A minibinder against an RNA 2',3'-cyclic phosphodiesterase

The target is an RNA 2',3'-cyclic phosphodiesterase from Methylomonas, or possibly one domain of it. Its site is a set of strands bordered by loops, mixing aromatic, polar and basic side chains.

Target sequence: MKRLFFALWPDQNTLSACTTICKQLADCGKPVATNNLHVTLLFLGNINAQQQTELTLGAAKLRNIPTKLVLDRLEFWQKPKVLCLTPGAFDPNFLHFHAELTRIADQSGVITDSRPYRPHATLAKKARYKPDLSVKPVIWQSNGFCLAESLSSPSGVEYKILERWHDIDA

Starting binder, 75 residues: QDDDEDFRLYMFAESLLRYLKRFIRRNGLGPYYPIVRFLSKAAKRAIKEGDSEKAYELHDRIRDLLRELKRAARR

Structure prediction before any mutation:
């Protein structure tokens, strides 16, 4: 069993912009490590080897990968105690692509979250409050999408990218 | 464990709980409600305590219960 999810990983310019904001959040929470910054597309949970194979084959057939977001809001989500960037509006293709990933997961016997999809990038954890901070909008860009594994270690969570997909005709 | 992973588990457990409650109501499976509540509370406690291994185990148990409920609804 592996702890898997589909995600967008940031390009270099996106990473730099997010890191600048993360530094401004250090007084109100624990900034996310730069290597851990991502936008989750679909959380999968515990996945066996057969399911991983089916998910990988299904994901490889997808086209029109949504890789760009304008993250122009800083939100504090009190229950998980995270500070995250969210888009005021986003390309509806994000909803279509999330639905396609959900269909692939369902066909592999993976039960997924049925709530409406909300793209976001977590910048700080263990947050105590929302700072009075005006954020410069971040143009999030990724080079395709990924299947990632969540790994626990004594030093915290680590993510391992298992697969990457790009649009073939891009 | 990190709060981001616990957040994903928490959101997933909450989503499953809402789906299971609707499913139970729609299919007249009221006797299953207490076990759904018990498993959901246990998962939330494990996440709050930072026990990701137990949270994943309980989440798998909730997935198994959904499969059982689907079978029960066909009877």
């Amino acid at each position: 069993m592996k702890r898997l999810f589909f995600a967008l990983w940031p390009d270099q310019n996106t990473l730099s912009a997010c890191t600048t904001i993360c530094k401004q959040l250090a007084d109100c929470g624990k900034p996310v490590a730069t290597n851990n910054l991502h936008v989750t597309l679909l959380f999968l949970g515990n996945i066996n080897a057969q399911q991983q194979t089916e998910l990988t084959l299904g994901a490889a057939k997808l086209r029109n990968i949504p890789t760009k977001l304008v993250l122009d809001r800083l939100e504090f989500w009190q229950k998980p105690k995270v500070l995250c960037l969210t888009p005021g509006a986003f390309d509806p293709n994000f909803l279509h692509f999330h639905a396609e990933l959900t269909r692939i997961a369902d066909q592999s016997g993976v039960i997924t979250d049925s709530r409406p999809y909300r793209p976001h990038a977590t910048l700080a954890k263990k947050a105590r409050y929302k700072p009075d901070l005006s954020v410069k909008p971040v143009i999030w860009q990724s080079n395709g999408f990924c299947l990632a594994e969540s790994l626990s270690s004594p030093s915290g969570v680590e993510y391992k990218i298992l697969e990457r997909w790009h649009d073939i005709d891009a | 464990q990190d709060d981001d992973e616990d957040f994903r588990l928490y959101m997933f457990a909450e989503s499953l709980l809402r789906y299971l409650k609707r499913f139970i109501r729609r299919n007249g499976l009221g006797p299953y409600y207490p076990i759904v509540r018990f498993l959901s509370k246990a998962a939330k406690r494990a996440i709050k305590e930072g026990d990701s291994e137990k949270a994943y185990e309980l989440h798998d148990r909730i997935r198994d219960l959904l499969r059982e409920l689907k079978r029960a609804a066909r009877r």

The binder meets the site with its N-terminal loop and helices 1 and 3. Each variant is made from the best design so far, the incumbent, and compared with it. All structures and binding effects here are computed, and none is measured.

The first variant combines F12Q and R18Y in helix 1. Binder F12 rests against target F43, I111, T112 and D113, while R18 has no steady partner. The variant is predicted to bind much more weakly and is set aside. It has no reliable placement on the target. Losing the aromatic ring is a plausible cause, though the edits are not separated.

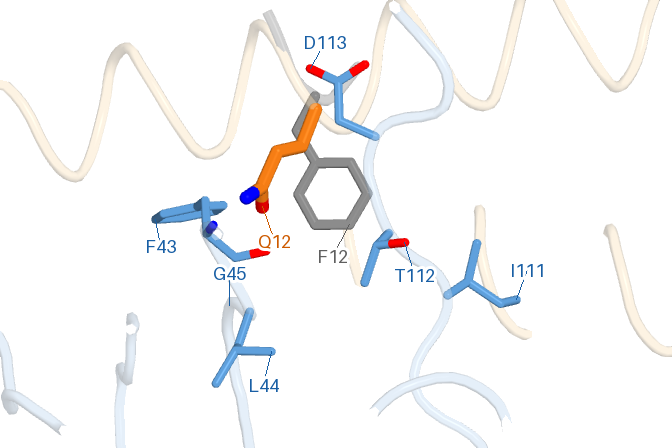
F12Q, overlaid on the incumbent's pose near target F43 and I111, with the old side chain gray, the new one orange and target residues blue. The close-ups each come from a single predicted structure, whose polar contacts are dashed; the discussion ignores those that don't recur across predictions.

In the binder's loop, E5L replaces a glutamate that hydrogen-bonds to target S150. The edit is predicted to strengthen binding and is kept. L5 only grazes target K125. Elsewhere, binder F7 gains target V82 and binder R67 gains target I111, which binder F12 loses. These small shifts do not clearly explain the gain.

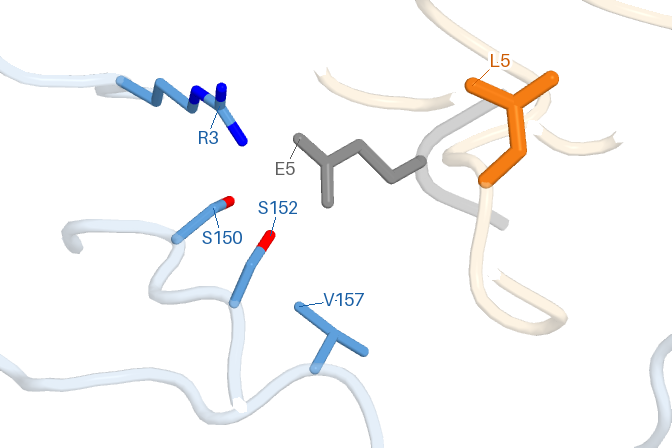
E5L beside target R3, S150, S152 and V157.

D3W, F7M and R67L come together. Binder D3 forms a salt bridge with target K126, and F7 lies against target W77, P80, V82 and H120. R67, in helix 3, touches target I111 and hydrogen-bonds to the G109 backbone. Predicted binding is far weaker, so the incumbent stays. The pose becomes uncertain, and with three contacts altered, no one edit can be blamed.

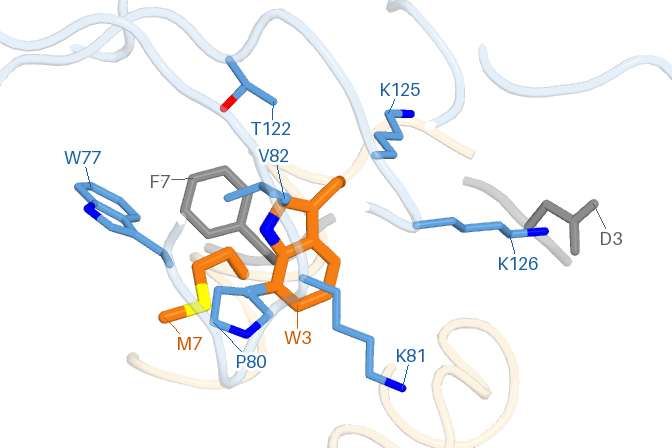
F7M and D3W near target W77, P80, V82 and K126.

R63W changes a helix 3 arginine that hydrogen-bonds to the backbone of target L44 and N46 and leans on I111. This variant is predicted to bind much more weakly and is dropped. No dependable pose emerges, probably because a rigid indole cannot reproduce arginine's several hydrogen bonds.

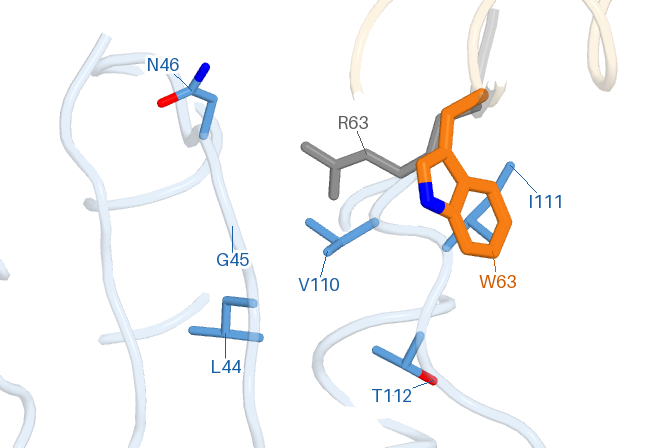
R63W, overlaid on the incumbent's pose, with target L44, N46 and I111.

L9A, F12L and Y56L alter three binder residues that touch target F43. F12 also meets target T112 and D113, and Y56 meets R3 and G45. Together the edits are predicted to weaken binding greatly and are discarded. The model cannot place the variant with confidence. All three side chains shrink, which likely leaves F43 poorly covered.

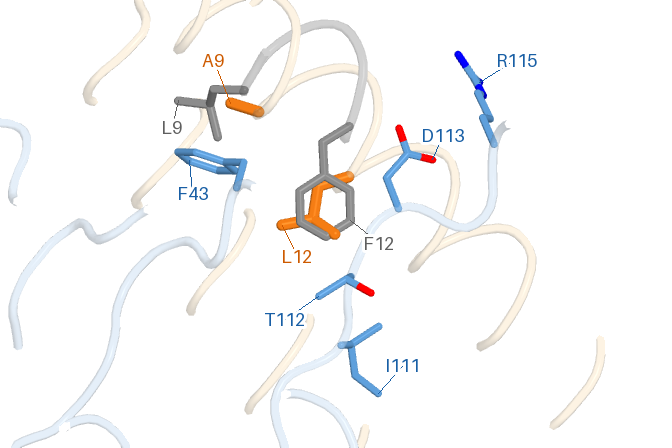
F12L and L9A near target F43, I111, T112 and D113.

Another variant carries D2Q, F7I and D60P. Binder D2 has no steady contact, F7 occupies the patch around target W77, and D60 hydrogen-bonds to target N46. It is predicted to bind far more weakly and is rejected. Its position is unresolved. Proline may distort helix 3 while removing a hydrogen bond, and isoleucine may fill the patch poorly.

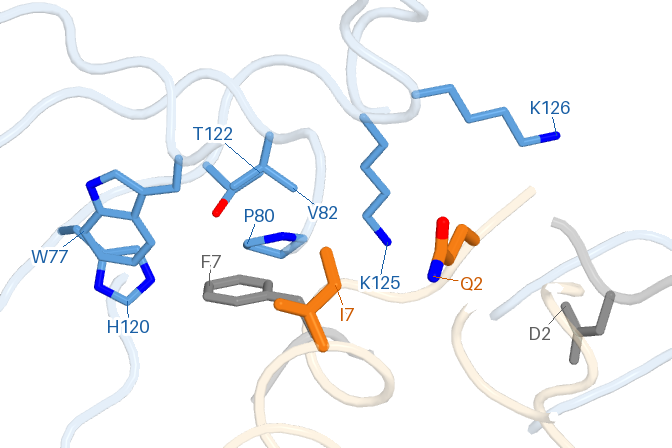
F7I and D2Q near target W77, P80, V82 and K125.

R63E puts an acid in place of the arginine that holds the backbone of target L44 and N46. The edit is predicted to weaken binding sharply and is not kept. No trustworthy pose remains. Glutamate presumably cannot donate the hydrogen bonds that backbone carbonyls accept.

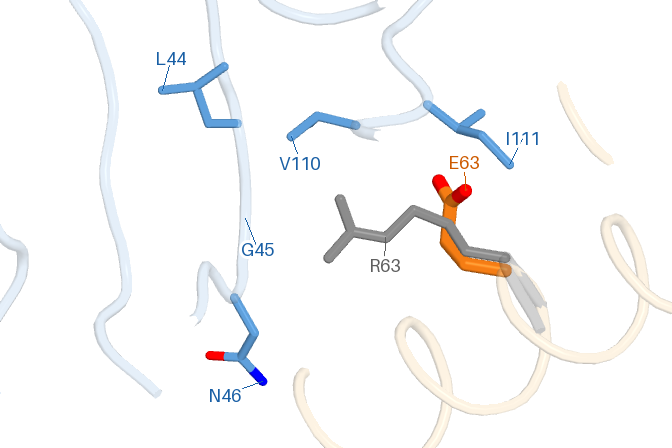
R63E, overlaid on the incumbent's pose, with target L44, G45 and N46.

R63Q offers the same target backbone a neutral amide. This variant is also predicted to bind much more weakly, leaving the incumbent in place. Its placement is again doubtful. Glutamine can donate hydrogen bonds, so the three substitutions suggest a need for arginine's combined reach, charge and multiple donors.

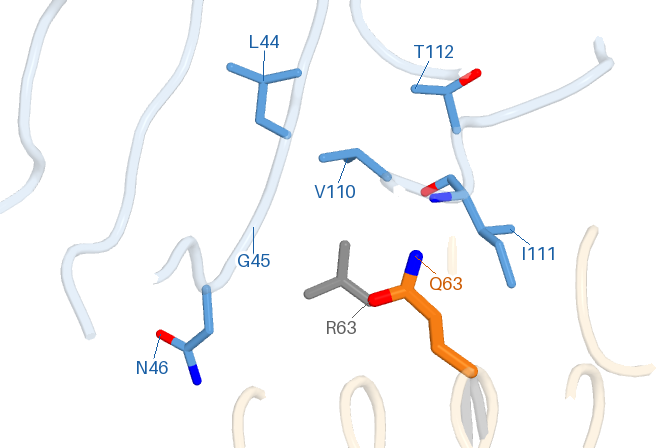
R63Q, overlaid on the incumbent's pose, with target L44, N46 and I111.

F7W enlarges the helix 1 ring that lies against target W77, P80, V82 and H120. The variant is predicted to bind more tightly and becomes the incumbent. W7 keeps all four partners, and binder M11 gains target K79. The broader ring probably fills this largely nonpolar patch better, consistent with the setbacks of the variants containing methionine or isoleucine here.

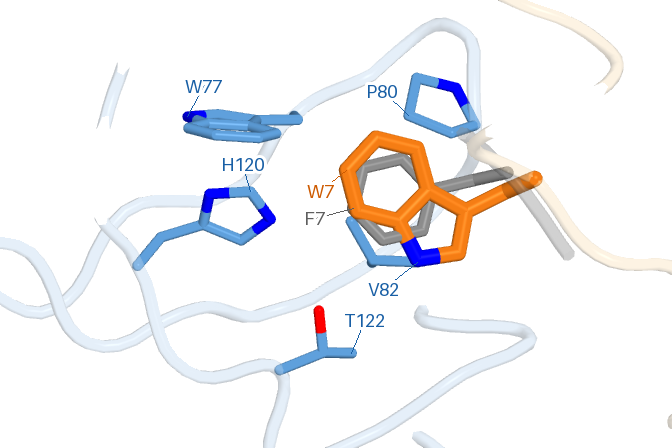
F7W among target W77, P80, V82, H120 and T122.

R8E is paired with E53D. Binder R8 hydrogen-bonds to target H38 and T40 and touches F5, T40 and F43, while binder E53 forms a salt bridge with target R3. The pair is predicted to strengthen binding and is carried forward. E8 hydrogen-bonds to target T40 and H120, and D53 preserves the bridge. Binder D6 gains hydrogen bonds to target S150 and Y159, and binder W7 gains one to target T122. This richer network may explain the gain, though neither edit is tested alone.

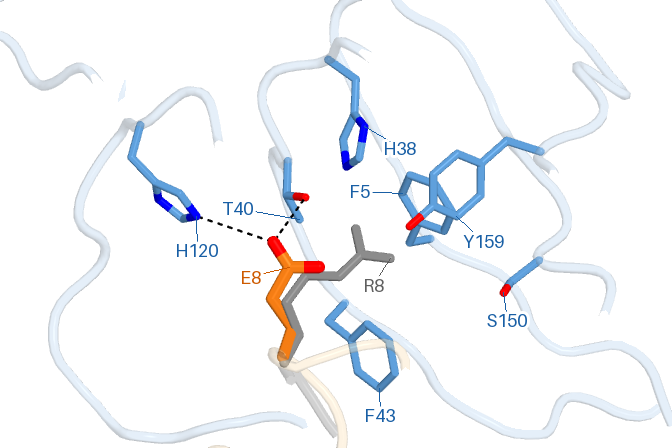
R8E with target H38, T40, F43 and H120.

D3F, Y10V and M11D follow. Binder D3 touches target K126, Y10 touches target K79, and M11 touches both K79 and P80. Predicted to bind more tightly, this variant becomes the incumbent. F3 only brushes K126 and V10 has no steady partner, but D11 forms a salt bridge with target R115, to which binder S15 now hydrogen-bonds. These bonds may outweigh lost packing at K79 and the approach of binder R18 to the like-charged R115. Credit belongs to the group.

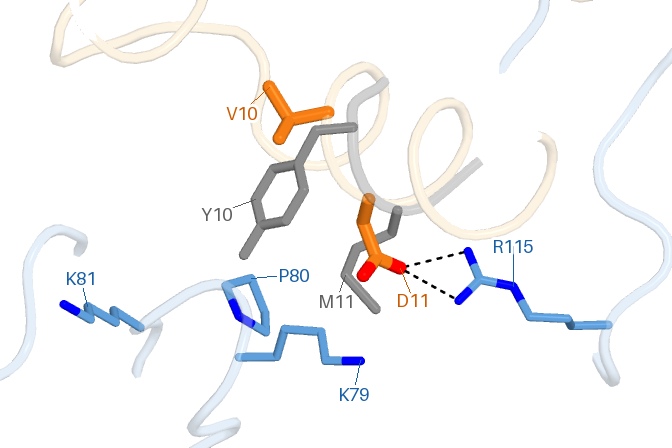
M11D and Y10V near target K79, P80 and R115.

Y19R and S52D change a helix 1 tyrosine with no steady contact and a helix 3 serine that hydrogen-bonds to target S152. They are predicted to weaken binding greatly and are dropped. R19 bonds to the target T112 backbone, but D52 only skims target R3, S152 and V157. Binder D6 loses target Y159, and binder Y56 loses target G45 and N46. Those losses may outweigh the added bonds.

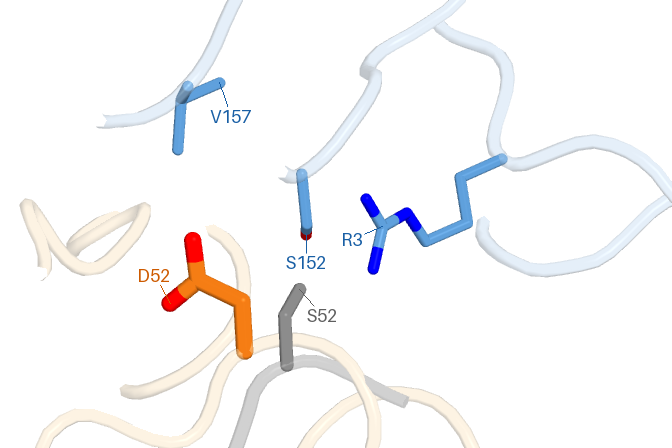
S52D near target R3, S152 and V157.

S52D next appears with L5G and H59I. Besides the serine's bond to target S152, these affect light contacts of binder L5 with target K125 and binder H59 with target F43. The variant is predicted to bind more weakly and is set aside. G5 bonds to K125 through its backbone, I59 still grazes F43, and D52 has no steady partner. Binder D6 loses both its hydrogen bonds and binder R63 loses one to target N46, which may account for the decline.

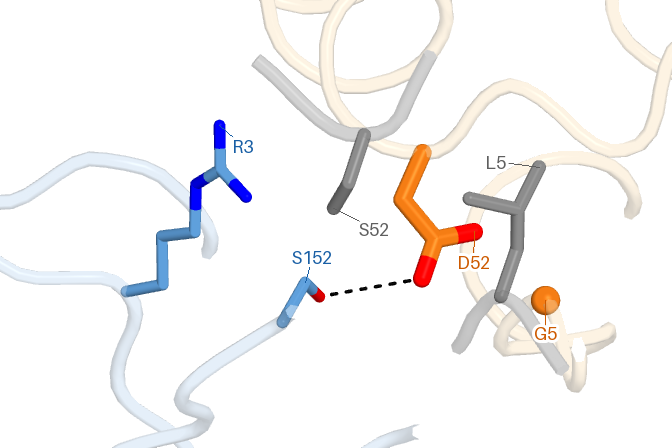
S52D and L5G, with target R3 and S152.

E8I replaces the binder glutamate bonded to target T40 and H120. Much weaker binding is predicted, and the incumbent stands. The model finds no convincing pose, probably because isoleucine can satisfy neither polar partner.

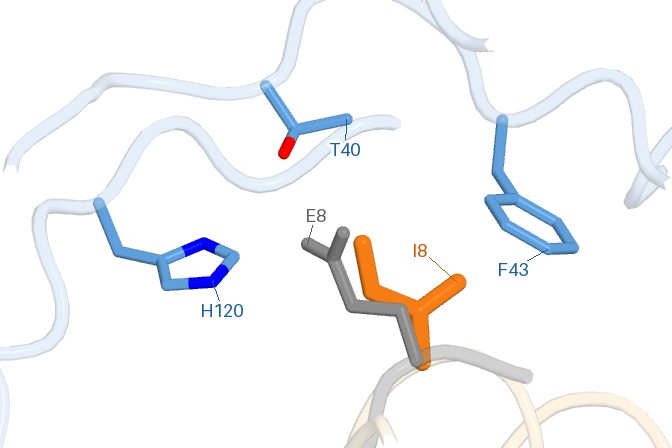
E8I beside target T40, F43 and H120.

E8D shortens that same link to target T40 and H120 by one carbon. The edit is predicted to weaken binding and is not retained. D8 keeps T40 and touches target F43 but misses H120, while binder W7 loses target V82, H120 and T122. Reach appears to matter as well as charge.

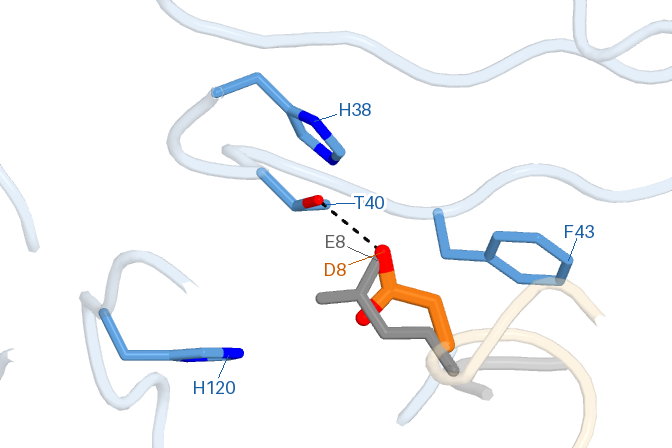
E8D beside target H38, T40, F43 and H120.

Q1S and D2G accompany S52D. Binder Q1 lightly touches target P154 and S155, D2 brushes target S152, and S52 hydrogen-bonds to it. This variant is predicted to bind more weakly, so the incumbent holds. D52 keeps the S152 bond and adds a salt bridge to target R3, but S1 and G2 have no steady contacts. Binder D4 loses its bridge to target K125, and binder D6 loses target S150 and Y159. A loosened loop may cost more than the new bridge supplies.

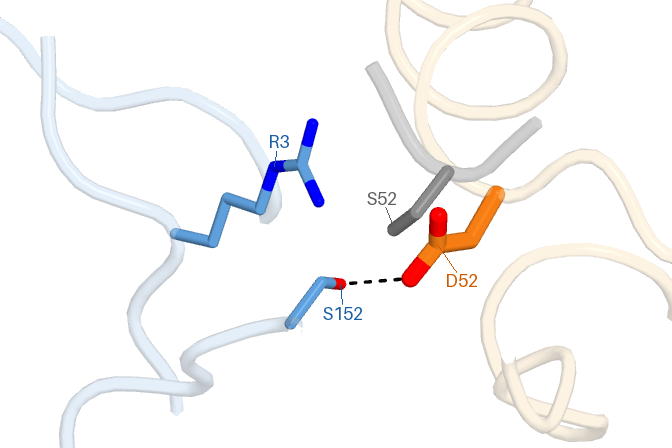
S52D with target R3 and S152.

The best design carries D3F, E5L, F7W, R8E, Y10V, M11D and E53D. It has a confidently modelled interface and is predicted to bind far more tightly than the start.

Final binder: QDFDLDWELVDFAESLLRYLKRFIRRNGLGPYYPIVRFLSKAAKRAIKEGDSDKAYELHDRIRDLLRELKRAARR

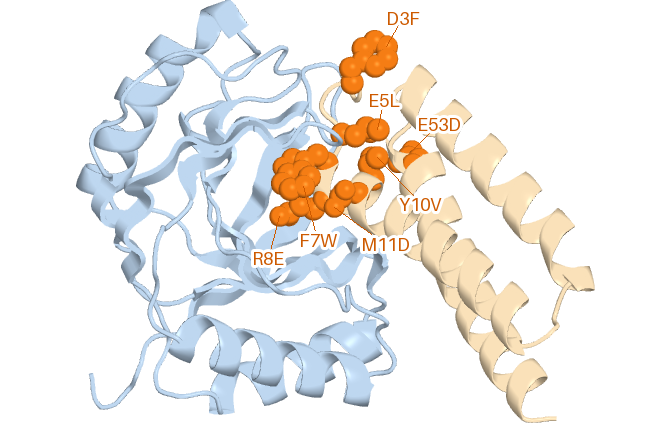
The final complex, with the target pale blue, the binder pale orange and side chains that differ from the start as orange spheres.

For this target, the predictions most clearly favor three binder residues: tryptophan at 7 against target W77, P80, V82 and H120; glutamate at 8, reaching target T40 and H120; and arginine at 63 for the target backbone at L44 and N46. On evidence from grouped edits, they also favor keeping bulky L9, F12 and Y56 around target F43, and D60 against target N46. Binder acids at 4, 11 and 53 pair with target K125, R115 and R3 in the model, and binder D6 holds target S150 and Y159.

The predictions argue against replacing binder R63, making position 8 shorter or nonpolar, or trimming the cover over target F43. They also lean toward serine at binder position 52: every variant with aspartate there is predicted to bind more weakly and loses the bond from binder D6 to target Y159, although that edit is never tested alone.